User: What surface does this nanobody cover on its target, a bacterial DUF2442 domain-containing protein?

Target sequence: MNPRVVTVIPHENYSLHILFDNNEWRVFDVKPYLERGIFKQLKNQDLFNTVVVNDGTVLWQNEADFCPDTLYELSIVLNELSEQNKR

Starting nanobody: QVQLVETGGGLVQPGGSLRLSCAASGFDLSDNVSGWARQVPGKGLEWVSYILNEDLIFYQDSVKGRFTISRDNAKSTVYLQMNSLKPEDTAVYYCATISVKYGKGAGLASWGQGTQVTVSS

Predicted complex (target, then binder):
């Protein structure tokens, strides 16, 4: 069973930074879906920013959601380390 | 109760530097995403940088190499060192935290009141 969503942070480029319950931060790109059905409404940034964690996945105020397996399997690990991260 | 207080804003010339500080109370910084967003005049709120965990940091592309975020857990303080400032960095800068624990409050952001940064000749 794939990990489930703990925290989601929307970005203005229609990406989601997601913490999964295996302690991985990942990036999921919503842009490929913005021409499909109710996801078209998410082009509105105010609506896009309504995303919340719901039952191990994400949910927008217009009731758009993703299968949690889709979120994990199609996201990429956020491994970016700052050059200033050395201490 | 979570409280966030920003300091360190001001007026600087292009190429100058500022260091923002955000003093946090009412929670453990290590259990939260901590960072900075900004409200640029005429634009919406955008994330600048945040610390996701001890070794993972996000920077917006426009600030990479110029801004450095850091956190001192003993002082419950988050810093943003801003170097090589440009006029387009002019904004109100807000400190923010987001809980990463399960349960009530997961994913909810807490915000400071903001500090003005103005970069002008």
């Amino acid at each position: 069973m794939n990990p489930r969503v703990v925290t989601v942070i929307p970005h203005e480029n229609y990406s989601l930074h997601i913490l999964f319950d295996n302690n991985e931060w990942r990036v999921f790109d919503v842009k490929p879906y913005l021409e499909r059905g109710i996801f078209k409404q998410l082009k509105n940034q105010d609506l896009f920013n309504t995303v919340v964690v719901n039952d191990g996945t994400v949910l927008w105020q217009n009731e758009a959601d993703f299968c949690p397996d889709t979120l994990y399997e199609l996201s990429i690990v956020l491994n970016e380390l700052s050059e200033q991260n050395k201490r | 109760q979570v409280q966030l207080v920003e300091t360190g804003g001001g007026l600087v010339q292009p190429g100058g530097s500022l260091r923002l500080s955000c003093a946090a109370s009412g929670f453990d910084l290590s259990d939260n995403v901590s960072g900075w967003a900004r409200q640029v005049p005429g634009k919406g709120l955008e994330w600048v940088s945040y610390i996701l965990n001890e070794d993972l940091i996000f920077y917006q592309d426009s600030v990479k190499g110029r801004f450095t975020i850091s956190r001192d857990n003993a002082k419950s303080t988050v810093y943003l060192q801003m170097n090589s400032l440009k006029p387009e960095d002019t904004a109100v800068y807000y400190c923010a935290t987001i809980s990463v624990k399960y349960g009530k409050g997961a994913g909810l952001a807490s915000w400071g009141q903001g500090t003005q940064v103005t970069v002008s000749s």

Advisor: It covers a patch of strands and neighboring loops. With sequential numbering along each chain, rather than an antibody scheme, binder Trp47, Tyr50 and Phe58 lie over target Ile9, His11 and His17. Binder Val33, Leu52, Leu56 and Val100 gather around target Trp25. The structures and binding effects described here may be plausible, but all are computed rather than measured.

User: What happens with Tyr59 to Asn in the binder's CDR2?

Advisor: Computed binding goes up, and this becomes the working design. Tyrosine only grazes target Ser82, whereas asparagine rests against target Glu80 and hydrogen-bonds to it. Nearby, binder Asp55 and Ile57 gain backbone hydrogen bonds with target Ser82 and Glu80, respectively, and Asp55 also bonds to target Asn85. The smaller side chain may let the two backbones pair up.

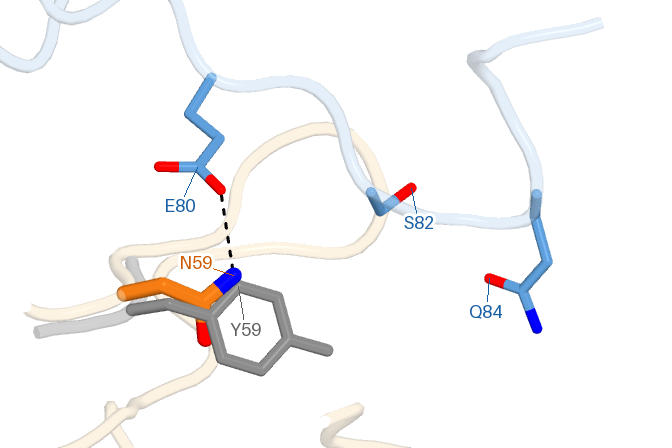
Binder Tyr59 to Asn, with the old side chain gray, the new one orange, and target Glu80, Ser82 and Gln84 blue. These views use one predicted model apiece and draw its polar contacts as dashes; a bond that most other predictions lack is treated as absent in the text.

User: And Gly107 to Gln in CDR3?

Advisor: The calculation favors it, so it is kept. Glycine has no lasting contact with the target, while glutamine reaches target Thr7 on a strand. The added contact surface probably helps.

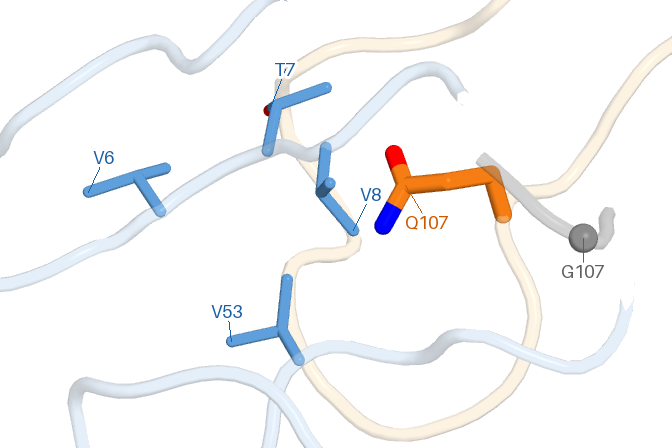
Binder Gly107 to Gln, with target Val6, Thr7, Val8 and Val53.

User: How about Phe58 to Glu in CDR2?

Advisor: It scores far below the working design, and Phe58 stays. The phenyl ring lies against target His11 and His17, but with glutamate the nanobody cannot be placed reliably. A flexible, charged side chain is presumably a poor substitute for a flat face against those histidine rings.

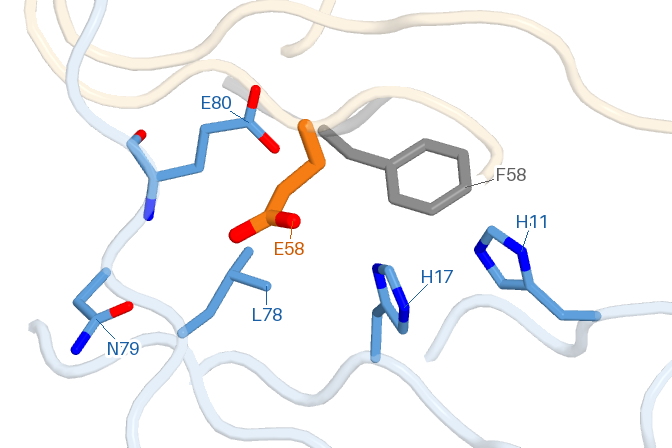
Binder Phe58 to Glu, laid onto the earlier pose, with target His11, His17 and Glu80.

User: What does Leu56 to Arg do in the same loop?

Advisor: This design is predicted to bind much more weakly and is dropped. Leucine nestles against target Trp25, Leu78 and Asn79. No dependable arrangement emerges for arginine, whose length and charge may be hard to accommodate on that largely nonpolar patch.

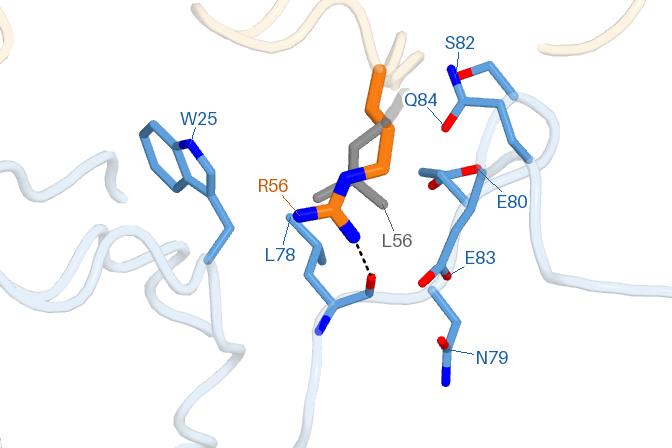
Binder Leu56 to Arg, with target Trp25, Leu78, Asn79 and Glu80.

User: Suppose Ile57 to Tyr in CDR2 comes with Val100 to Leu in CDR3?

Advisor: The pair is inferior by the score, so neither is kept. Ile57 lies along target Glu80, Leu81 and Ser82, with a backbone hydrogen bond to Glu80. Tyrosine touches target Leu81 and Lys86 and lacks that bond. At binder position 100, leucine exchanges valine's contact with target Leu19 for Thr7 and Trp25. The lost backbone pairing could matter, but the effects of the two substitutions cannot be separated.

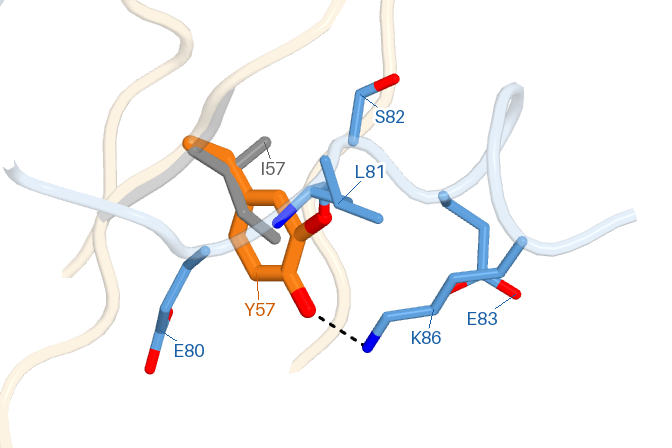
Binder Ile57 to Tyr, with target Glu80, Leu81, Ser82 and Lys86.

User: What about Leu52 to Ile in CDR2?

Advisor: Computed binding goes down sharply, and Leu52 remains. Leucine touches both target Trp25 and Leu78, while isoleucine reaches only Trp25. The two are equal in size, but isoleucine branches closer to the backbone, which suggests that shape matters here as well as hydrophobicity.

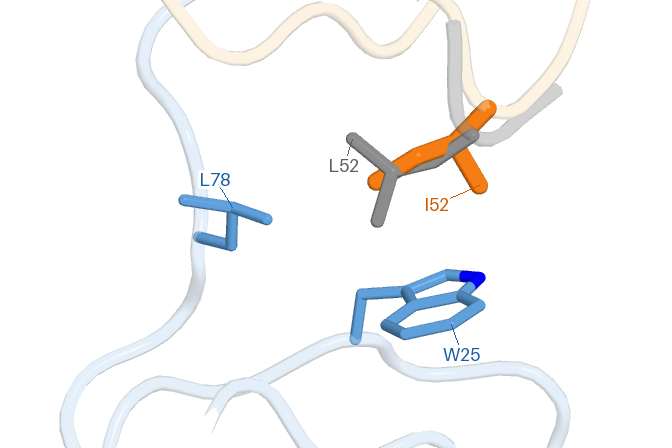
Binder Leu52 to Ile, with target Trp25 and Leu78.

User: And binder Leu56 to Tyr?

Advisor: It is strongly disfavored by the calculation and set aside. Leucine's fit against target Trp25, Leu78 and Asn79 gives way to a complex too uncertain to interpret. Tyrosine is uncharged, so bulk or shape may be a problem it shares with arginine.

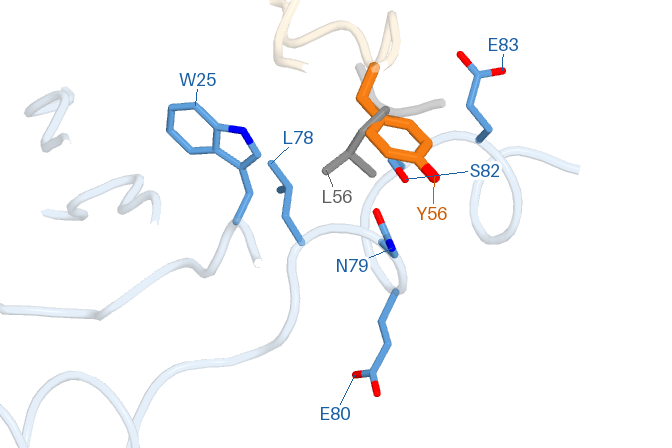
Binder Leu56 to Tyr, with target Trp25, Leu78, Asn79 and Glu80.

User: How does binder Phe58 to Trp fare?

Advisor: It is predicted to bind more tightly and joins the working design. Tryptophan covers the same target residues, His11 and His17, while binder Tyr50 gains packing against His17 and binder Val100 against target Trp25. The broader ring may fill the site more fully and help the rest of the interface settle.

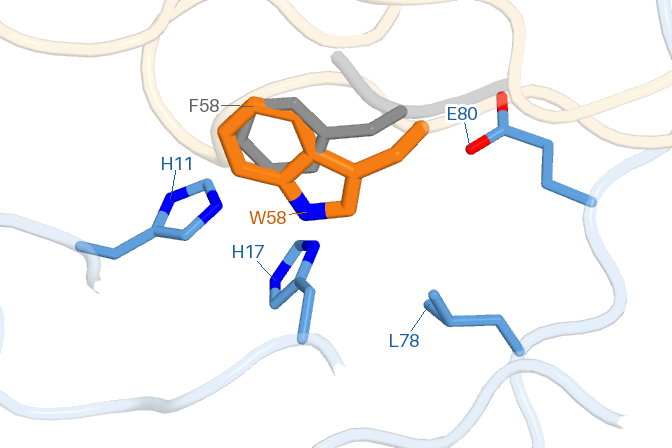
Binder Phe58 to Trp, with target His11, His17, Leu78 and Glu80.

User: What follows from Trp58 to Val at that position?

Advisor: The design scores far below the one with tryptophan, which stays. Valine leaves the binding arrangement unresolved. It is probably too short to reproduce a ring's broad contact with target His11 and His17.

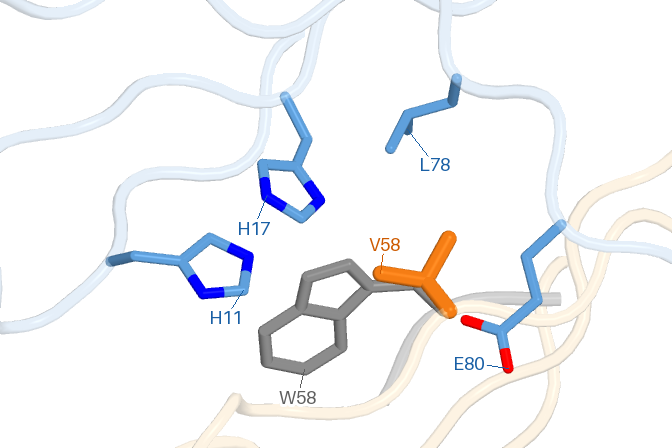
Binder Trp58 to Val, laid onto the earlier pose, with target His11 and His17.

User: And Trp58 to Tyr?

Advisor: Computed binding goes down, though less than with valine, and Trp58 is retained. Tyrosine still meets target His11 and His17, but packing is lost between binder Tyr50 and target His17, and between binder Leu56 and target Glu80. A smaller aromatic ring seems to hold the site while supporting its neighbors less well.

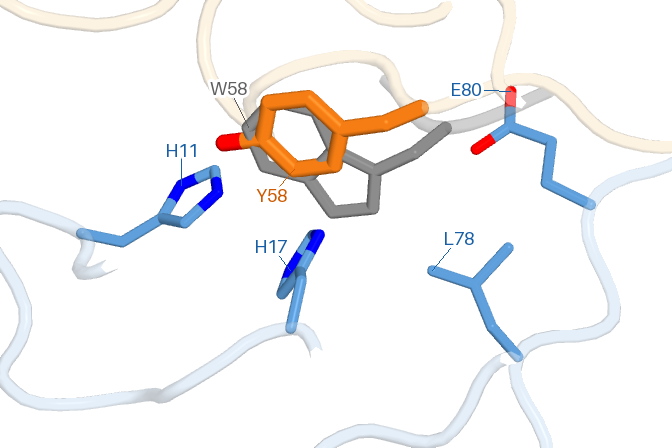
Binder Trp58 to Tyr, with target His11, His17, Leu78 and Glu80.

User: What about Tyr50 to Ser in CDR2?

Advisor: It is far inferior by the score and is discarded. Tyrosine presses against target Ile9, His11 and His17 and hydrogen-bonds to both histidines. The serine design has no trustworthy placement. Serine also carries a hydroxyl, but likely lacks the reach for those bonds, and it has no ring to pack.

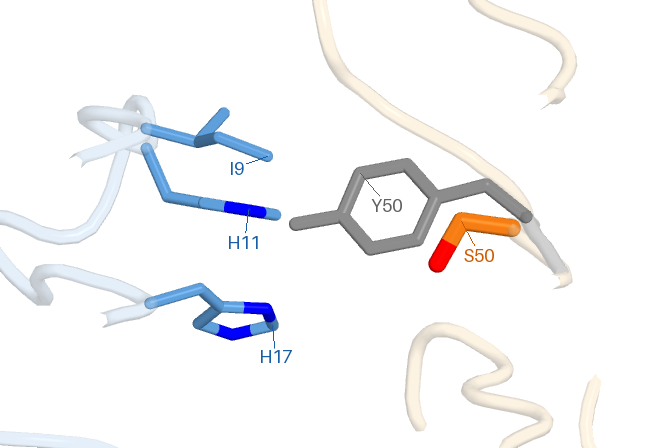
Binder Tyr50 to Ser, laid onto the earlier pose, with target Ile9, His11 and His17.

User: What if the binder combines Trp58 to Val with Gln107 to Asn?

Advisor: Predicted binding is much weaker, and neither carries forward. Gln107 by now only brushes target Thr7 and Val8, whereas asparagine touches target Val6 and hydrogen-bonds to its backbone and to Thr7. Valine still contacts the histidines, but the nanobody shifts. Binder Trp47 loses packing against target His11, binder Tyr50 loses it against both histidines, and binder Asp61 approaches the like-charged target Glu12. Since Val58 also fares badly alone, the new hydrogen bonds apparently cannot make up for the missing ring.

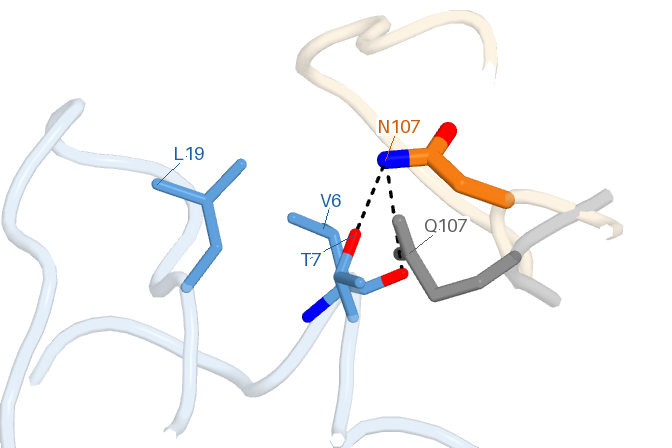
Binder Gln107 to Asn, with the old binder laid onto the new pose, beside target Val6, Thr7 and Leu19.

User: How about Tyr50 to Arg together with Gly105 to Pro in CDR3?

Advisor: The calculation heavily disfavors the pair, leaving the working design unchanged. Beforehand, Tyr50 engages target Ile9 and the histidines, and Gly105 skims target Val53. Afterward, the placement is too doubtful to assign contacts. Losing tyrosine is a plausible cause, though proline could also distort CDR3.

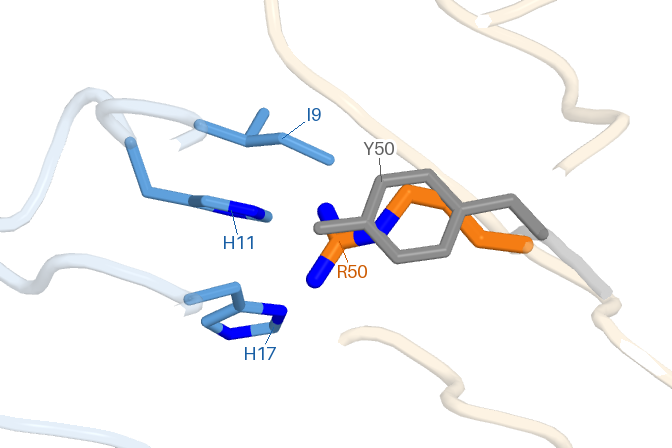
Binder Tyr50 to Arg, laid onto the earlier pose, with target Ile9, His11 and His17.

User: And at the same positions, Tyr50 to Leu with Gly105 to Ser?

Advisor: Computed binding falls steeply, so both are dropped. Leucine keeps the contact with target Ile9 but loses tyrosine's packing and hydrogen bonds with the histidines. Serine, like glycine, hardly meets target Val53. The nanobody moves, bringing its Trp58 onto target Leu78 and its Tyr102 onto target Val6, while its Asp55, Ile57 and Val100 lose contacts with target Asn85, Leu81 and Trp25, respectively. Hydrophobicity alone seems insufficient at position 50, although serine's share is unknown.

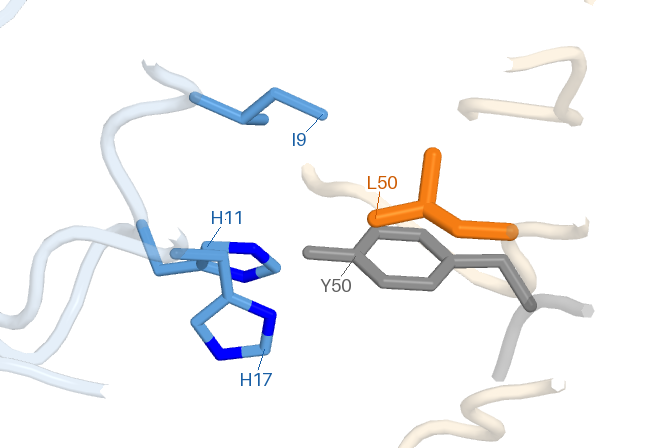
Binder Tyr50 to Leu, with target Ile9, His11 and His17.

User: What comes of Ser34 to Thr in CDR1 with Tyr102 to Ser in CDR3?

Advisor: This design is superior by the score, and both substitutions are kept. Neither position makes a persistent target contact before or after, and binder Leu56 loses contact with target Leu78 and Glu80. The contacts do not explain the gain, and neither substitution can be credited alone.

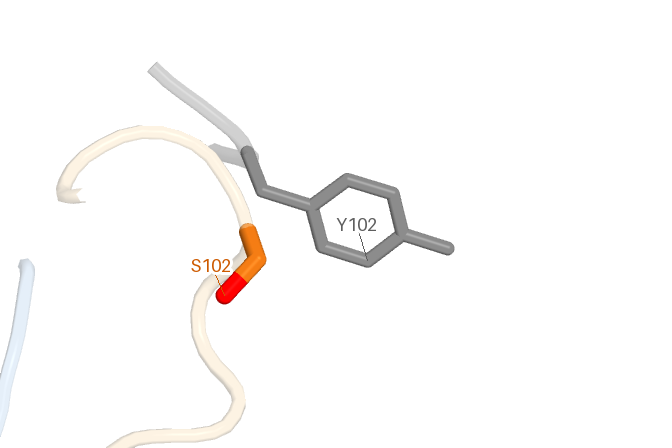
Binder Tyr102 to Ser, with no target residue close enough to be drawn.

User: What about binder Leu56 to Phe?

Advisor: It scores far below the working design, so leucine stays. Leucine touches target Trp25 and Asn79, but phenylalanine keeps only Trp25. Although binder Trp58 gains target Leu78, binder Val33 loses target Ile9, and the backbone bonds from binder Asp55 and Ile57 to target Ser82 and Glu80 disappear. The rigid ring may push the paired backbones apart.

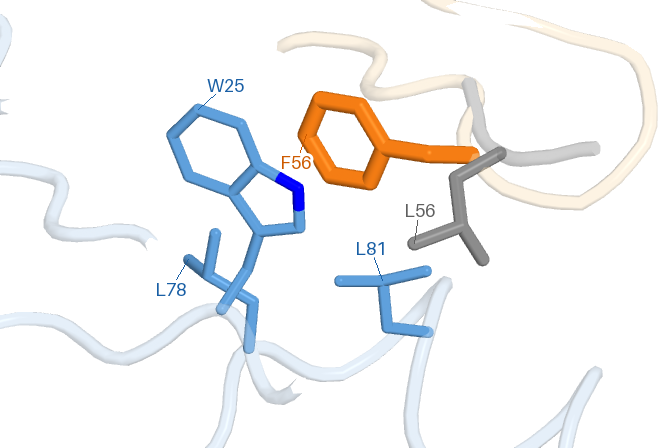
Binder Leu56 to Phe, with the old binder laid onto the new pose, beside target Trp25, Leu78 and Leu81.

User: Which design is best overall?

Advisor: It is the one carrying Ser34 to Thr, Phe58 to Trp, Tyr59 to Asn, Tyr102 to Ser and Gly107 to Gln. It is predicted to bind much more tightly than the starting nanobody, with a confidently modelled interface.

Final sequence: QVQLVETGGGLVQPGGSLRLSCAASGFDLSDNVTGWARQVPGKGLEWVSYILNEDLIWNQDSVKGRFTISRDNAKSTVYLQMNSLKPEDTAVYYCATISVKSGKGAQLASWGQGTQVTVSS

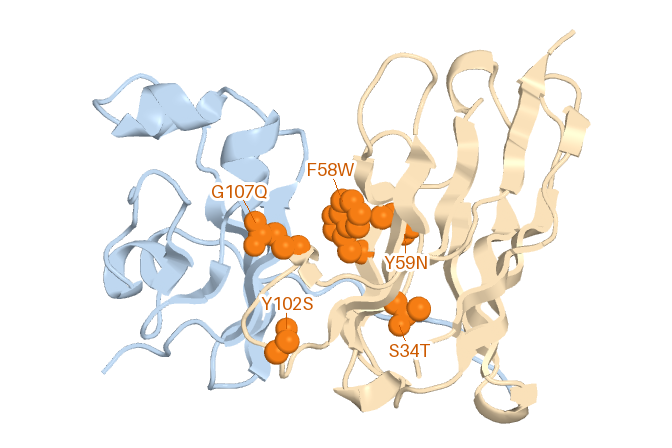
The whole final complex, with the target pale blue, the binder pale orange, and side chains that differ from the start as orange spheres.

User: So what does this target want from a binder?

Advisor: The predictions favor an interface centered on CDR2, with aromatic rings over target His11 and His17. At binder position 50 that means tyrosine, which both packs and hydrogen-bonds. At 58, tryptophan does better than phenylalanine or tyrosine. Beside target Trp25, they favor leucine at binder positions 52 and 56.

They also favor backbone pairing with the target loop from Glu80 to Ser82, which appears with binder Asn59 and runs through binder Asp55 and Ile57. In CDR3, glutamine scores above glycine at 107, though its partner varies and is target Thr50 in the final model. Binder Thr34 and Ser102 help as a pair, for reasons that remain unclear.

The calculations argue against small or charged replacements for the rings at binder positions 50 and 58, isoleucine at 52, and arginine or aromatic bulk at 56. They also discourage trading the packing on the target's histidines for new contacts elsewhere.